Substitutions in a nanobody against a bacterial nucleotidyltransferase domain protein

The target is a bacterial protein containing a nucleotidyltransferase domain, and the binder is a 112-residue nanobody (VHH).

Target sequence: MGSLDQATLSADERTVLERFVDTLHLRLGDELDAVWLFGSRARGERVTALSDVDVLVIAKDATWSGSTRIHEALHDVAHEVALSKVAWAFSVHVHDSSWIDQRRAIESFFVAEVDRDHIDLTPA

Starting nanobody: EVQLVESGGGLVQAGGSLRLSCVASGITFSIWYLAWYRQPPGNERDWVATIFKDYTDYADSVKGRFTVSRDNAKNTLYLQMNSLEPEDTATYYCWDKFNHIWGQGTLVTVSS

The site on the target is mostly helical, running from Trp64 through Thr68, His71, Glu72, His75 and Asp76 to Lys85 and Trp88. A strand (Phe90 to His93) and a loop (Thr48 to Leu50) complete it. All structures and binding effects here are computed, not measured.

Numbering is sequential along each chain, with no antibody scheme. Substitutions are always in the binder, and each mutant is built from and compared with the reference, meaning the best design so far.

1. With F29L, I31G, W32F and Y33W, all in CDR1, predicted binding goes down. In the reference, binder Phe29 rests on target Trp64, while binder Tyr33 lies against target His71, His75 and Trp88 and hydrogen-bonds to His75. The mutant has no reliable pose, so its contacts cannot tell us which change matters.

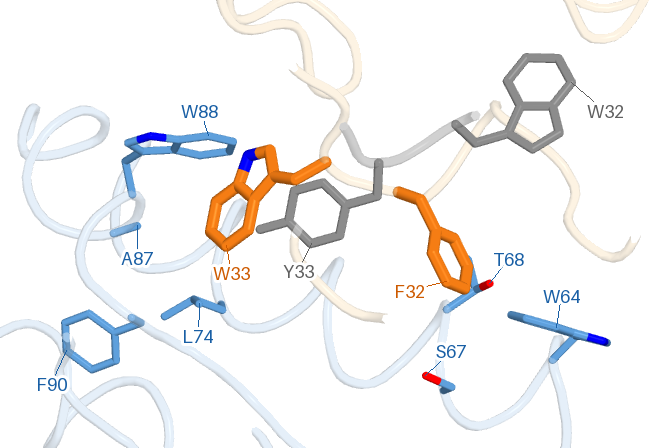
Y33W and W32F near target Trp64, Thr68 and Trp88, with old side chains gray, new ones orange and target residues blue. In every panel, a dashed line is a polar contact in that particular model; the description keeps to bonds found in a majority of the models.

2. Following F52Y, K53G, K97N and F98L, modelled affinity decreases sharply. The substitutions remove binder Lys53, which forms a salt bridge with target Glu72, and binder Lys97, which hydrogen-bonds to the target backbone at Trp88 and Phe90. Both phenylalanines also sit against the helical face. Any of these changes could contribute, and the new pose is uncertain.

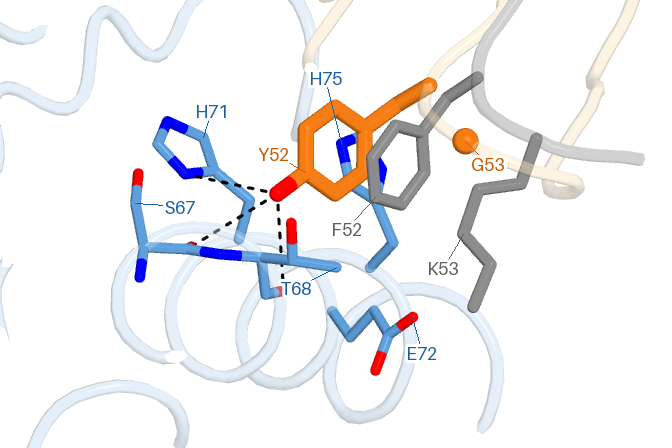
F52Y and K53G with target His71, Glu72 and His75.

3. Spanning all three CDRs, Y33T, D57E, Y58A and K97T are predicted to weaken binding greatly. Binder Tyr33, Asp57 and Lys97 all touch target Trp88 in the reference. Disturbing them together may undo the fit around that residue, though the mutant cannot be placed well enough to check.

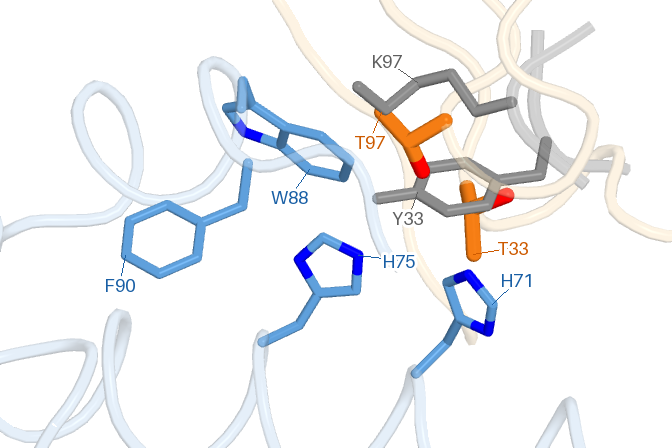
Y33T and K97T with target His71, His75, Trp88 and Phe90.

4. W32D, in CDR1, is likely neutral for binding according to the prediction. Binder Trp32 only grazes target Trp64, and the aspartate makes no consistent contact. That such a drastic swap is tolerated suggests the position contributes little in this design. The starting design remains the reference.

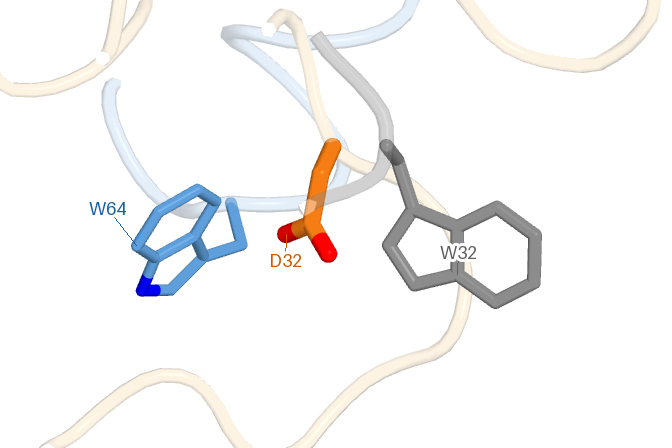
W32D with target Trp64.

5. For Y33D alone, the computed verdict is a loss. The CDR1 tyrosine ring that meets target His71, His75 and Trp88 gives way to a short, charged side chain, and no dependable pose emerges. Presumably aspartate offers these rings too little nonpolar surface and is costly to bury.

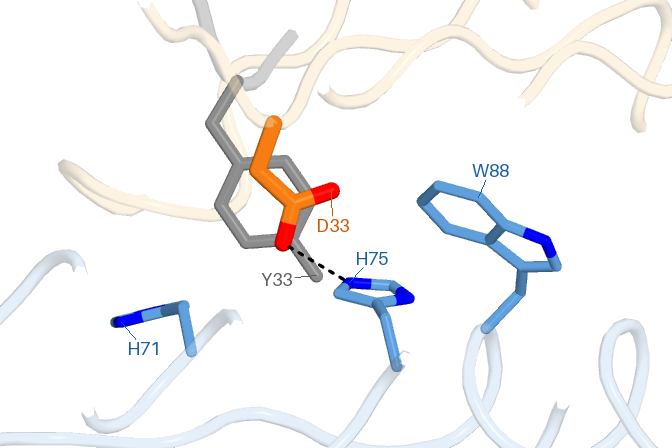
Y33D with target His71, His75 and Trp88.

6. The F29D, F52S, K53P, Y58R mutant is predicted to bind far worse. It gives up the binder rings facing target Trp64, Glu72 and His75, along with the lysine paired with Glu72. Proline may also distort CDR2, but without a trustworthy pose these explanations cannot be separated.

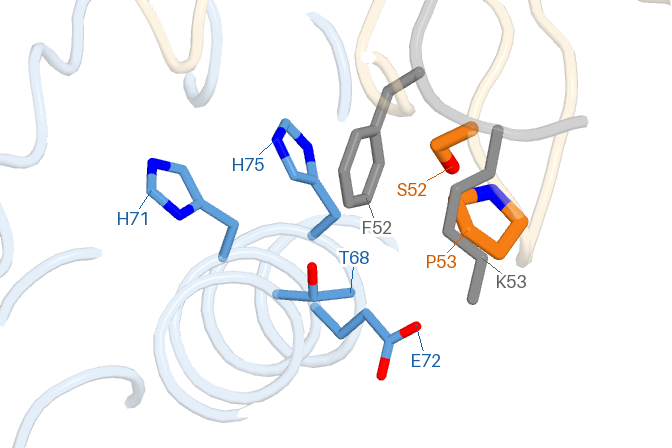
F52S and K53P with target Thr68, His71, Glu72 and His75.

7. With F29W, Y33I, W95H and F98M, predicted binding goes up. Binder Ile33 keeps only the tyrosine's contact with target His71, while binder Met98 covers target Trp64, Ser67, Thr68 and His71 as phenylalanine does. Binder Trp29 and His95 make no steady contact, but binder Trp32 now leans on target Trp64. Slimmer side chains may fit the helix better, although the contacts single out no substitution. This mutant becomes the reference.

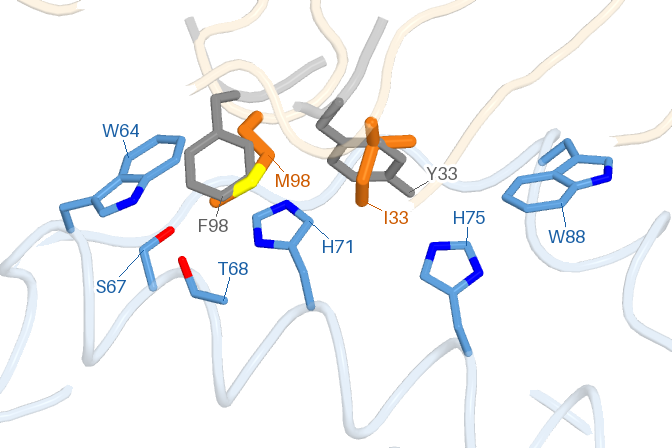
F98M and Y33I with target Trp64, Thr68, His71 and Trp88.

8. Following K97M in CDR3, expected affinity decreases. Binder Lys97 hydrogen-bonds to the backbone of target Trp88, whereas methionine merely rests against that residue. The missing donor is the likely cost, since a thioether cannot replace an amino group. Elsewhere, binder Lys53 switches from target Glu72 to Asp76, and binder Arg45 leaves target Leu50.

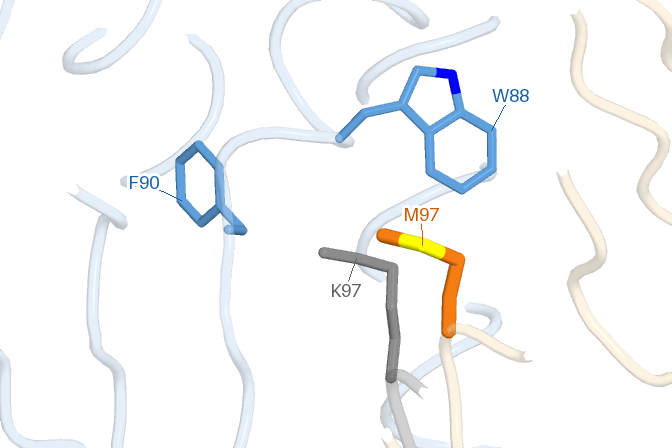
K97M with target Trp88 and Phe90.

9. A small trim in CDR2, T50A, is predicted to strengthen binding greatly. Both side chains touch target Trp88, but the surroundings change: binder Ile31 reaches target Thr68, binder Phe52 reaches target His71, and binder Tyr55 hydrogen-bonds to target Asp76. Alanine may let the loops settle more closely, outweighing a lost salt bridge from binder Asp57 to target Lys85 and some lost packing by binder His100. T50A joins the reference.

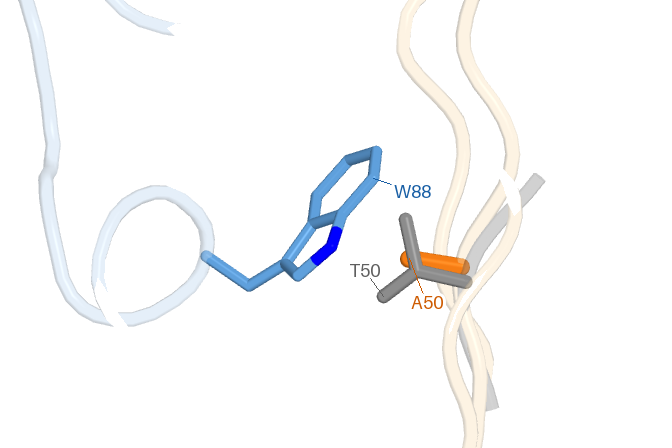
T50A with target Trp88.

10. The CDR2 set F52A, Y55F, D57L and A59S is, by prediction, very detrimental to binding. Binder Phe52 spans target Thr68, His71, Glu72, His75 and Trp88, a surface alanine is too small to cover. The binder also loses the Tyr55 hydroxyl and Asp57 carboxylate, both at hydrogen-bonding positions. These are plausible causes only, as the mutant's placement is unresolved.

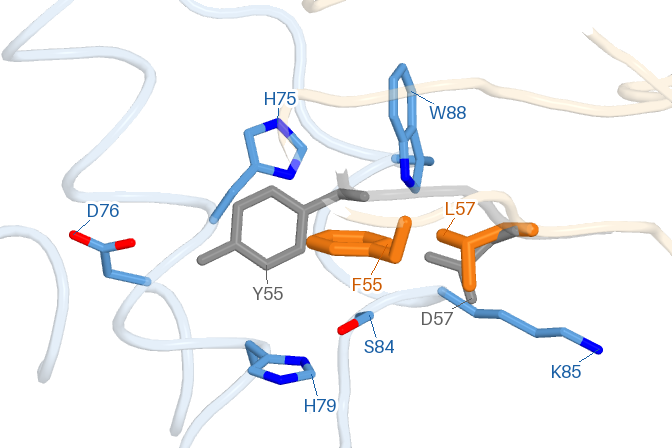
D57L and Y55F with target Asp76, His79, Ser84 and Trp88.

11. For W29I, I31D, F52Y and D57T, the computed verdict is a large loss. The new CDR1 residues let go of target Trp64 and Thr68, which binder Trp29 and Ile31 touch in the current reference. Binder Tyr52 gains hydrogen bonds to target Asp76 and the Glu72 backbone but covers less of the site, and binder Thr57 lacks the hydrogen bonds to target Ser84 and Trp88. The new polar contacts apparently do not compensate.

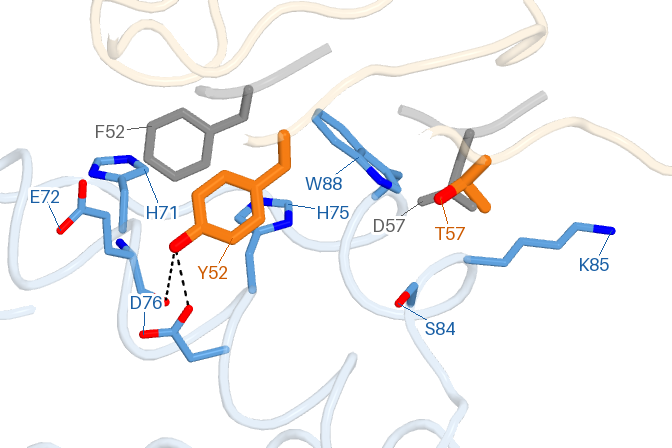
F52Y and D57T with target Glu72, Asp76, Ser84 and Trp88.

12. The M98H mutant is predicted to bind worse. This CDR3 histidine stays on target Trp64 and hydrogen-bonds to Ser67, but drops methionine's packing against target Thr68 and His71. Neighbouring binder Lys97 also loses its bond to the target Phe90 backbone. Broad nonpolar coverage seems worth more here than an added hydrogen bond.

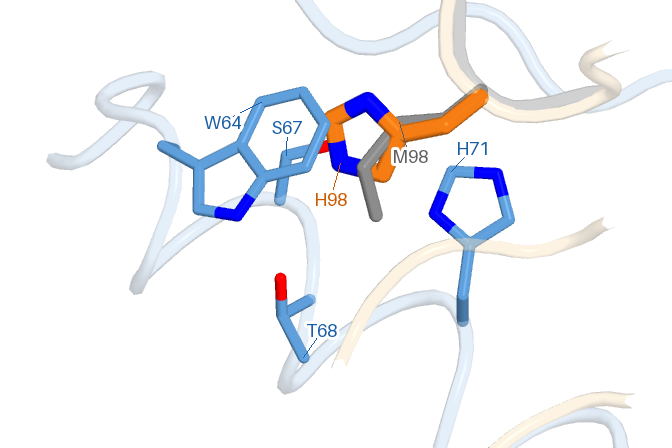
M98H with target Trp64, Ser67, Thr68 and His71.

13. With A50M, I51E, F52Q and H100D, predicted binding goes down, and the pose shifts. Binder Met50 still meets target Trp88, but binder Glu51 has no steady partner and Gln52 only brushes the helix. Binder Asp100 loses the histidine's hydrogen bonds to target Ser91, Val92 and His93. Looser contact with both helix and strand could explain the result, as could added bulk at position 50.

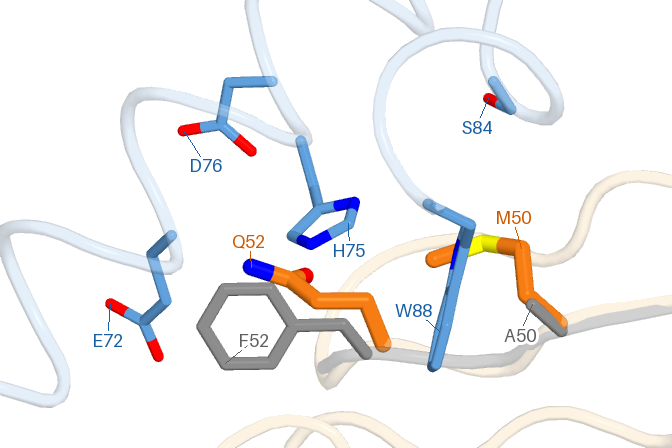
F52Q and A50M with target Glu72, Asp76 and Trp88, the old binder overlaid on the new pose.

14. Following W29L, I33Y, A50T and M98F, modelled affinity falls steeply. Binder positions 33, 50 and 98 revert to their starting residues and keep their packing partners, with Tyr33 adding a hydrogen bond to target His75. However, binder Leu29 misses target Trp64, and binder Tyr55 loses target His75, Asp76 and His79. This fits the idea that Ala50 helps seat CDR2, without isolating it.

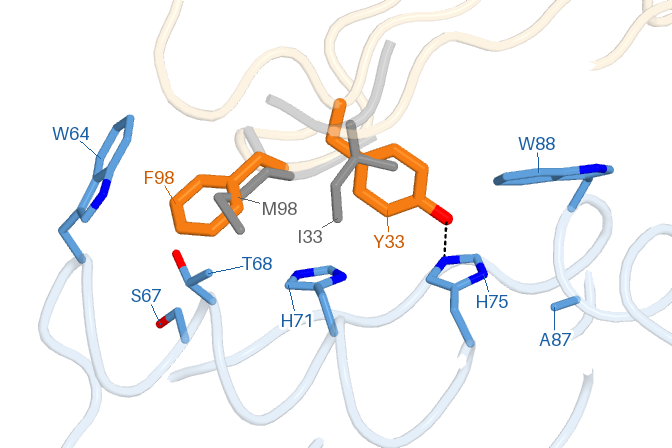
M98F and I33Y with target Trp64, His71, His75 and Trp88.

15. Across CDR1 and CDR2, W29I, I33Q, K53N and Y55N are expected to weaken binding severely. Binder Gln33 hydrogen-bonds to target His75, but binder Ile29 loses target Trp64 and binder Asn53 cannot keep the salt bridge to target Glu72. Binder Asn55 abandons target His75, Asp76 and His79. The short, neutral asparagines probably lack the charge and reach this helix calls for.

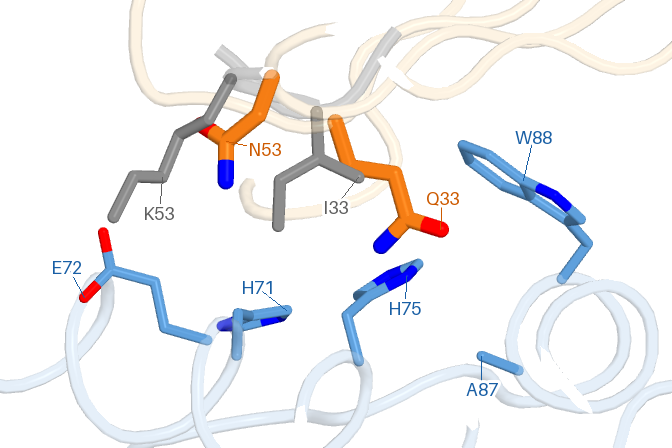
I33Q and K53N with target Glu72, His75 and Trp88.

16. Together, I31L, F52R, D57M and K97V are likely, as modelled, to be highly detrimental to binding. Arginine puts a charge where binder Phe52 lies among target His71, His75 and Trp88. Methionine and valine remove polar side chains from positions that hydrogen-bond to target Ser84, Trp88 and Phe90. No convincing pose is available to apportion the effect.

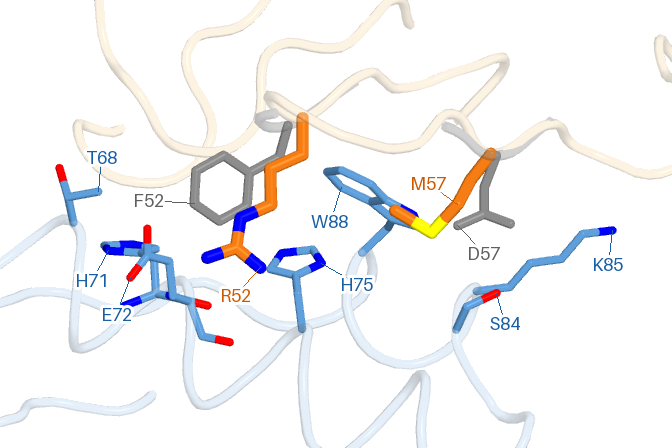
F52R and D57M with target His71, His75, Ser84 and Trp88, the mutant overlaid on the earlier design's pose.

17. For I33W, A50T, Y55R and D57P, the computed verdict is a large loss. Larger residues at binder positions 33 and 50 may crowd target Trp88, and proline cannot reproduce the hydrogen bonds of binder Asp57. Arginine could in principle pair with target Asp76, but the complex is too uncertain to show whether it does.

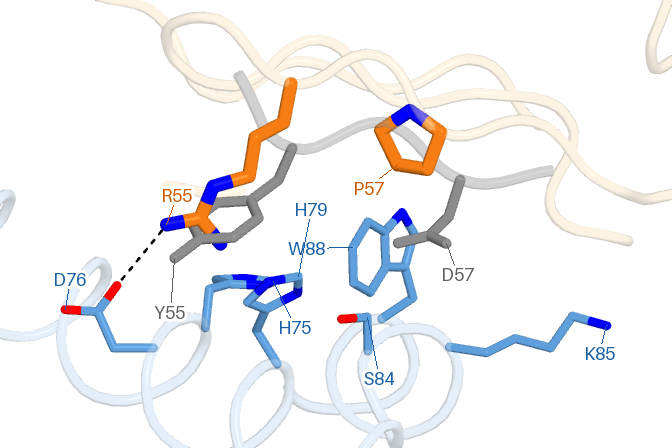
Y55R and D57P with target Asp76, His79, Ser84 and Trp88.

18. The D57T mutant is predicted to bind worse. Threonine in this CDR2 position still touches target Ser84 and Lys85, but loses the hydrogen bonds to Ser84 and Trp88. Binder Ile31 and Phe52 also slip off target Thr68 and His71, respectively. Because the change comes alone, it suggests that the carboxylate helps hold the wider interface in place.

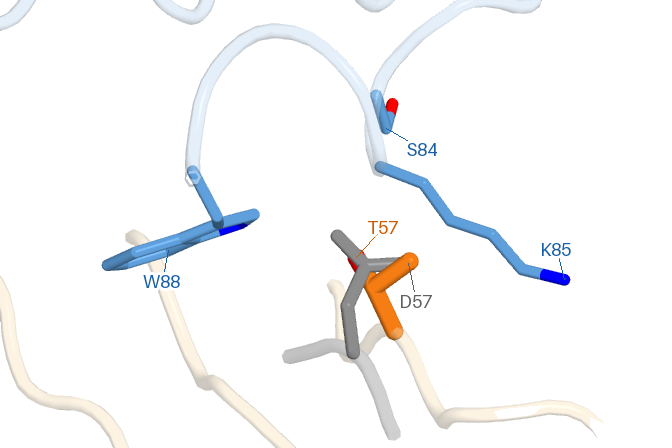
D57T with target Ser84, Lys85 and Trp88.

19. Following Y58F in CDR2, predicted affinity is about maintained. This binder residue hydrogen-bonds to target Lys85 through its backbone, which probably explains why the hydroxyl is dispensable. Binder His100 gains packing against target Ser91, while binder Arg45 loses target Leu50. The substitution is not carried forward.

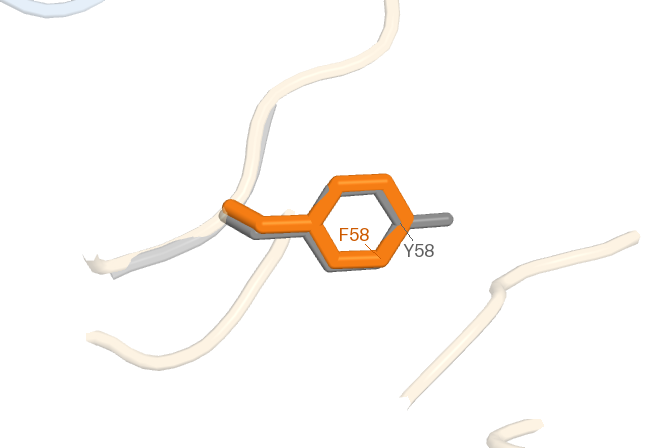
Y58F, with no target residue close enough to be drawn.

The best design is mutant 9, which carries F29W, Y33I, T50A, W95H and F98M. It is predicted to bind far better than the start, with a confidently modelled interface.

Final nanobody: EVQLVESGGGLVQAGGSLRLSCVASGITWSIWILAWYRQPPGNERDWVAAIFKDYTDYADSVKGRFTVSRDNAKNTLYLQMNSLEPEDTATYYCHDKMNHIWGQGTLVTVSS

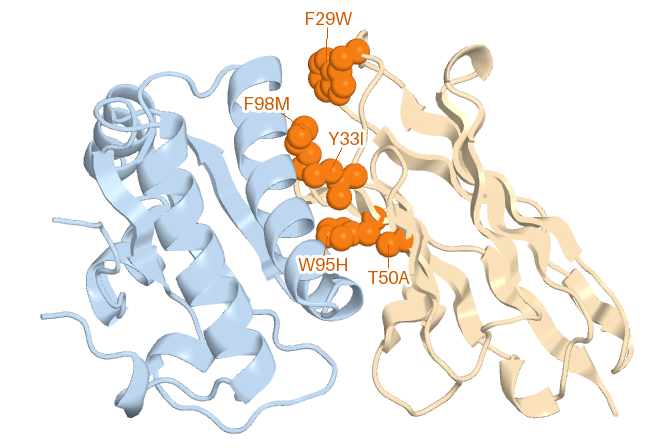
The final complex, with the target pale blue, the binder pale orange and side chains that differ from the start as orange spheres.

The predictions favor a binder that fits closely around target Trp88. On the binder, that means a small residue at 50, aspartate at 57 to hydrogen-bond with target Ser84 and Trp88, and lysine at 97 to reach the target backbone. Each preference is supported by a single substitution, with Ala50 giving the largest predicted gain.

Along the helical face, they favor nonpolar coverage from binder Ile33, Phe52 and Met98. Around these, binder Lys53 pairs with target Glu72, binder Tyr55 bonds to target Asp76, binder Trp29 rests on target Trp64, and binder His100 holds the strand. Much of this evidence comes from combined substitutions, so the individual preferences are less certain.

The predictions argue against aspartate at binder position 33, histidine at 98, added bulk at 50, and giving up the hydrogen bonds at 57 or 97. Trading broad packing for an extra hydrogen bond also fares poorly. The apparent room for variation lies at binder position 58, where phenylalanine is tolerated, and, at least in the starting design, at 32.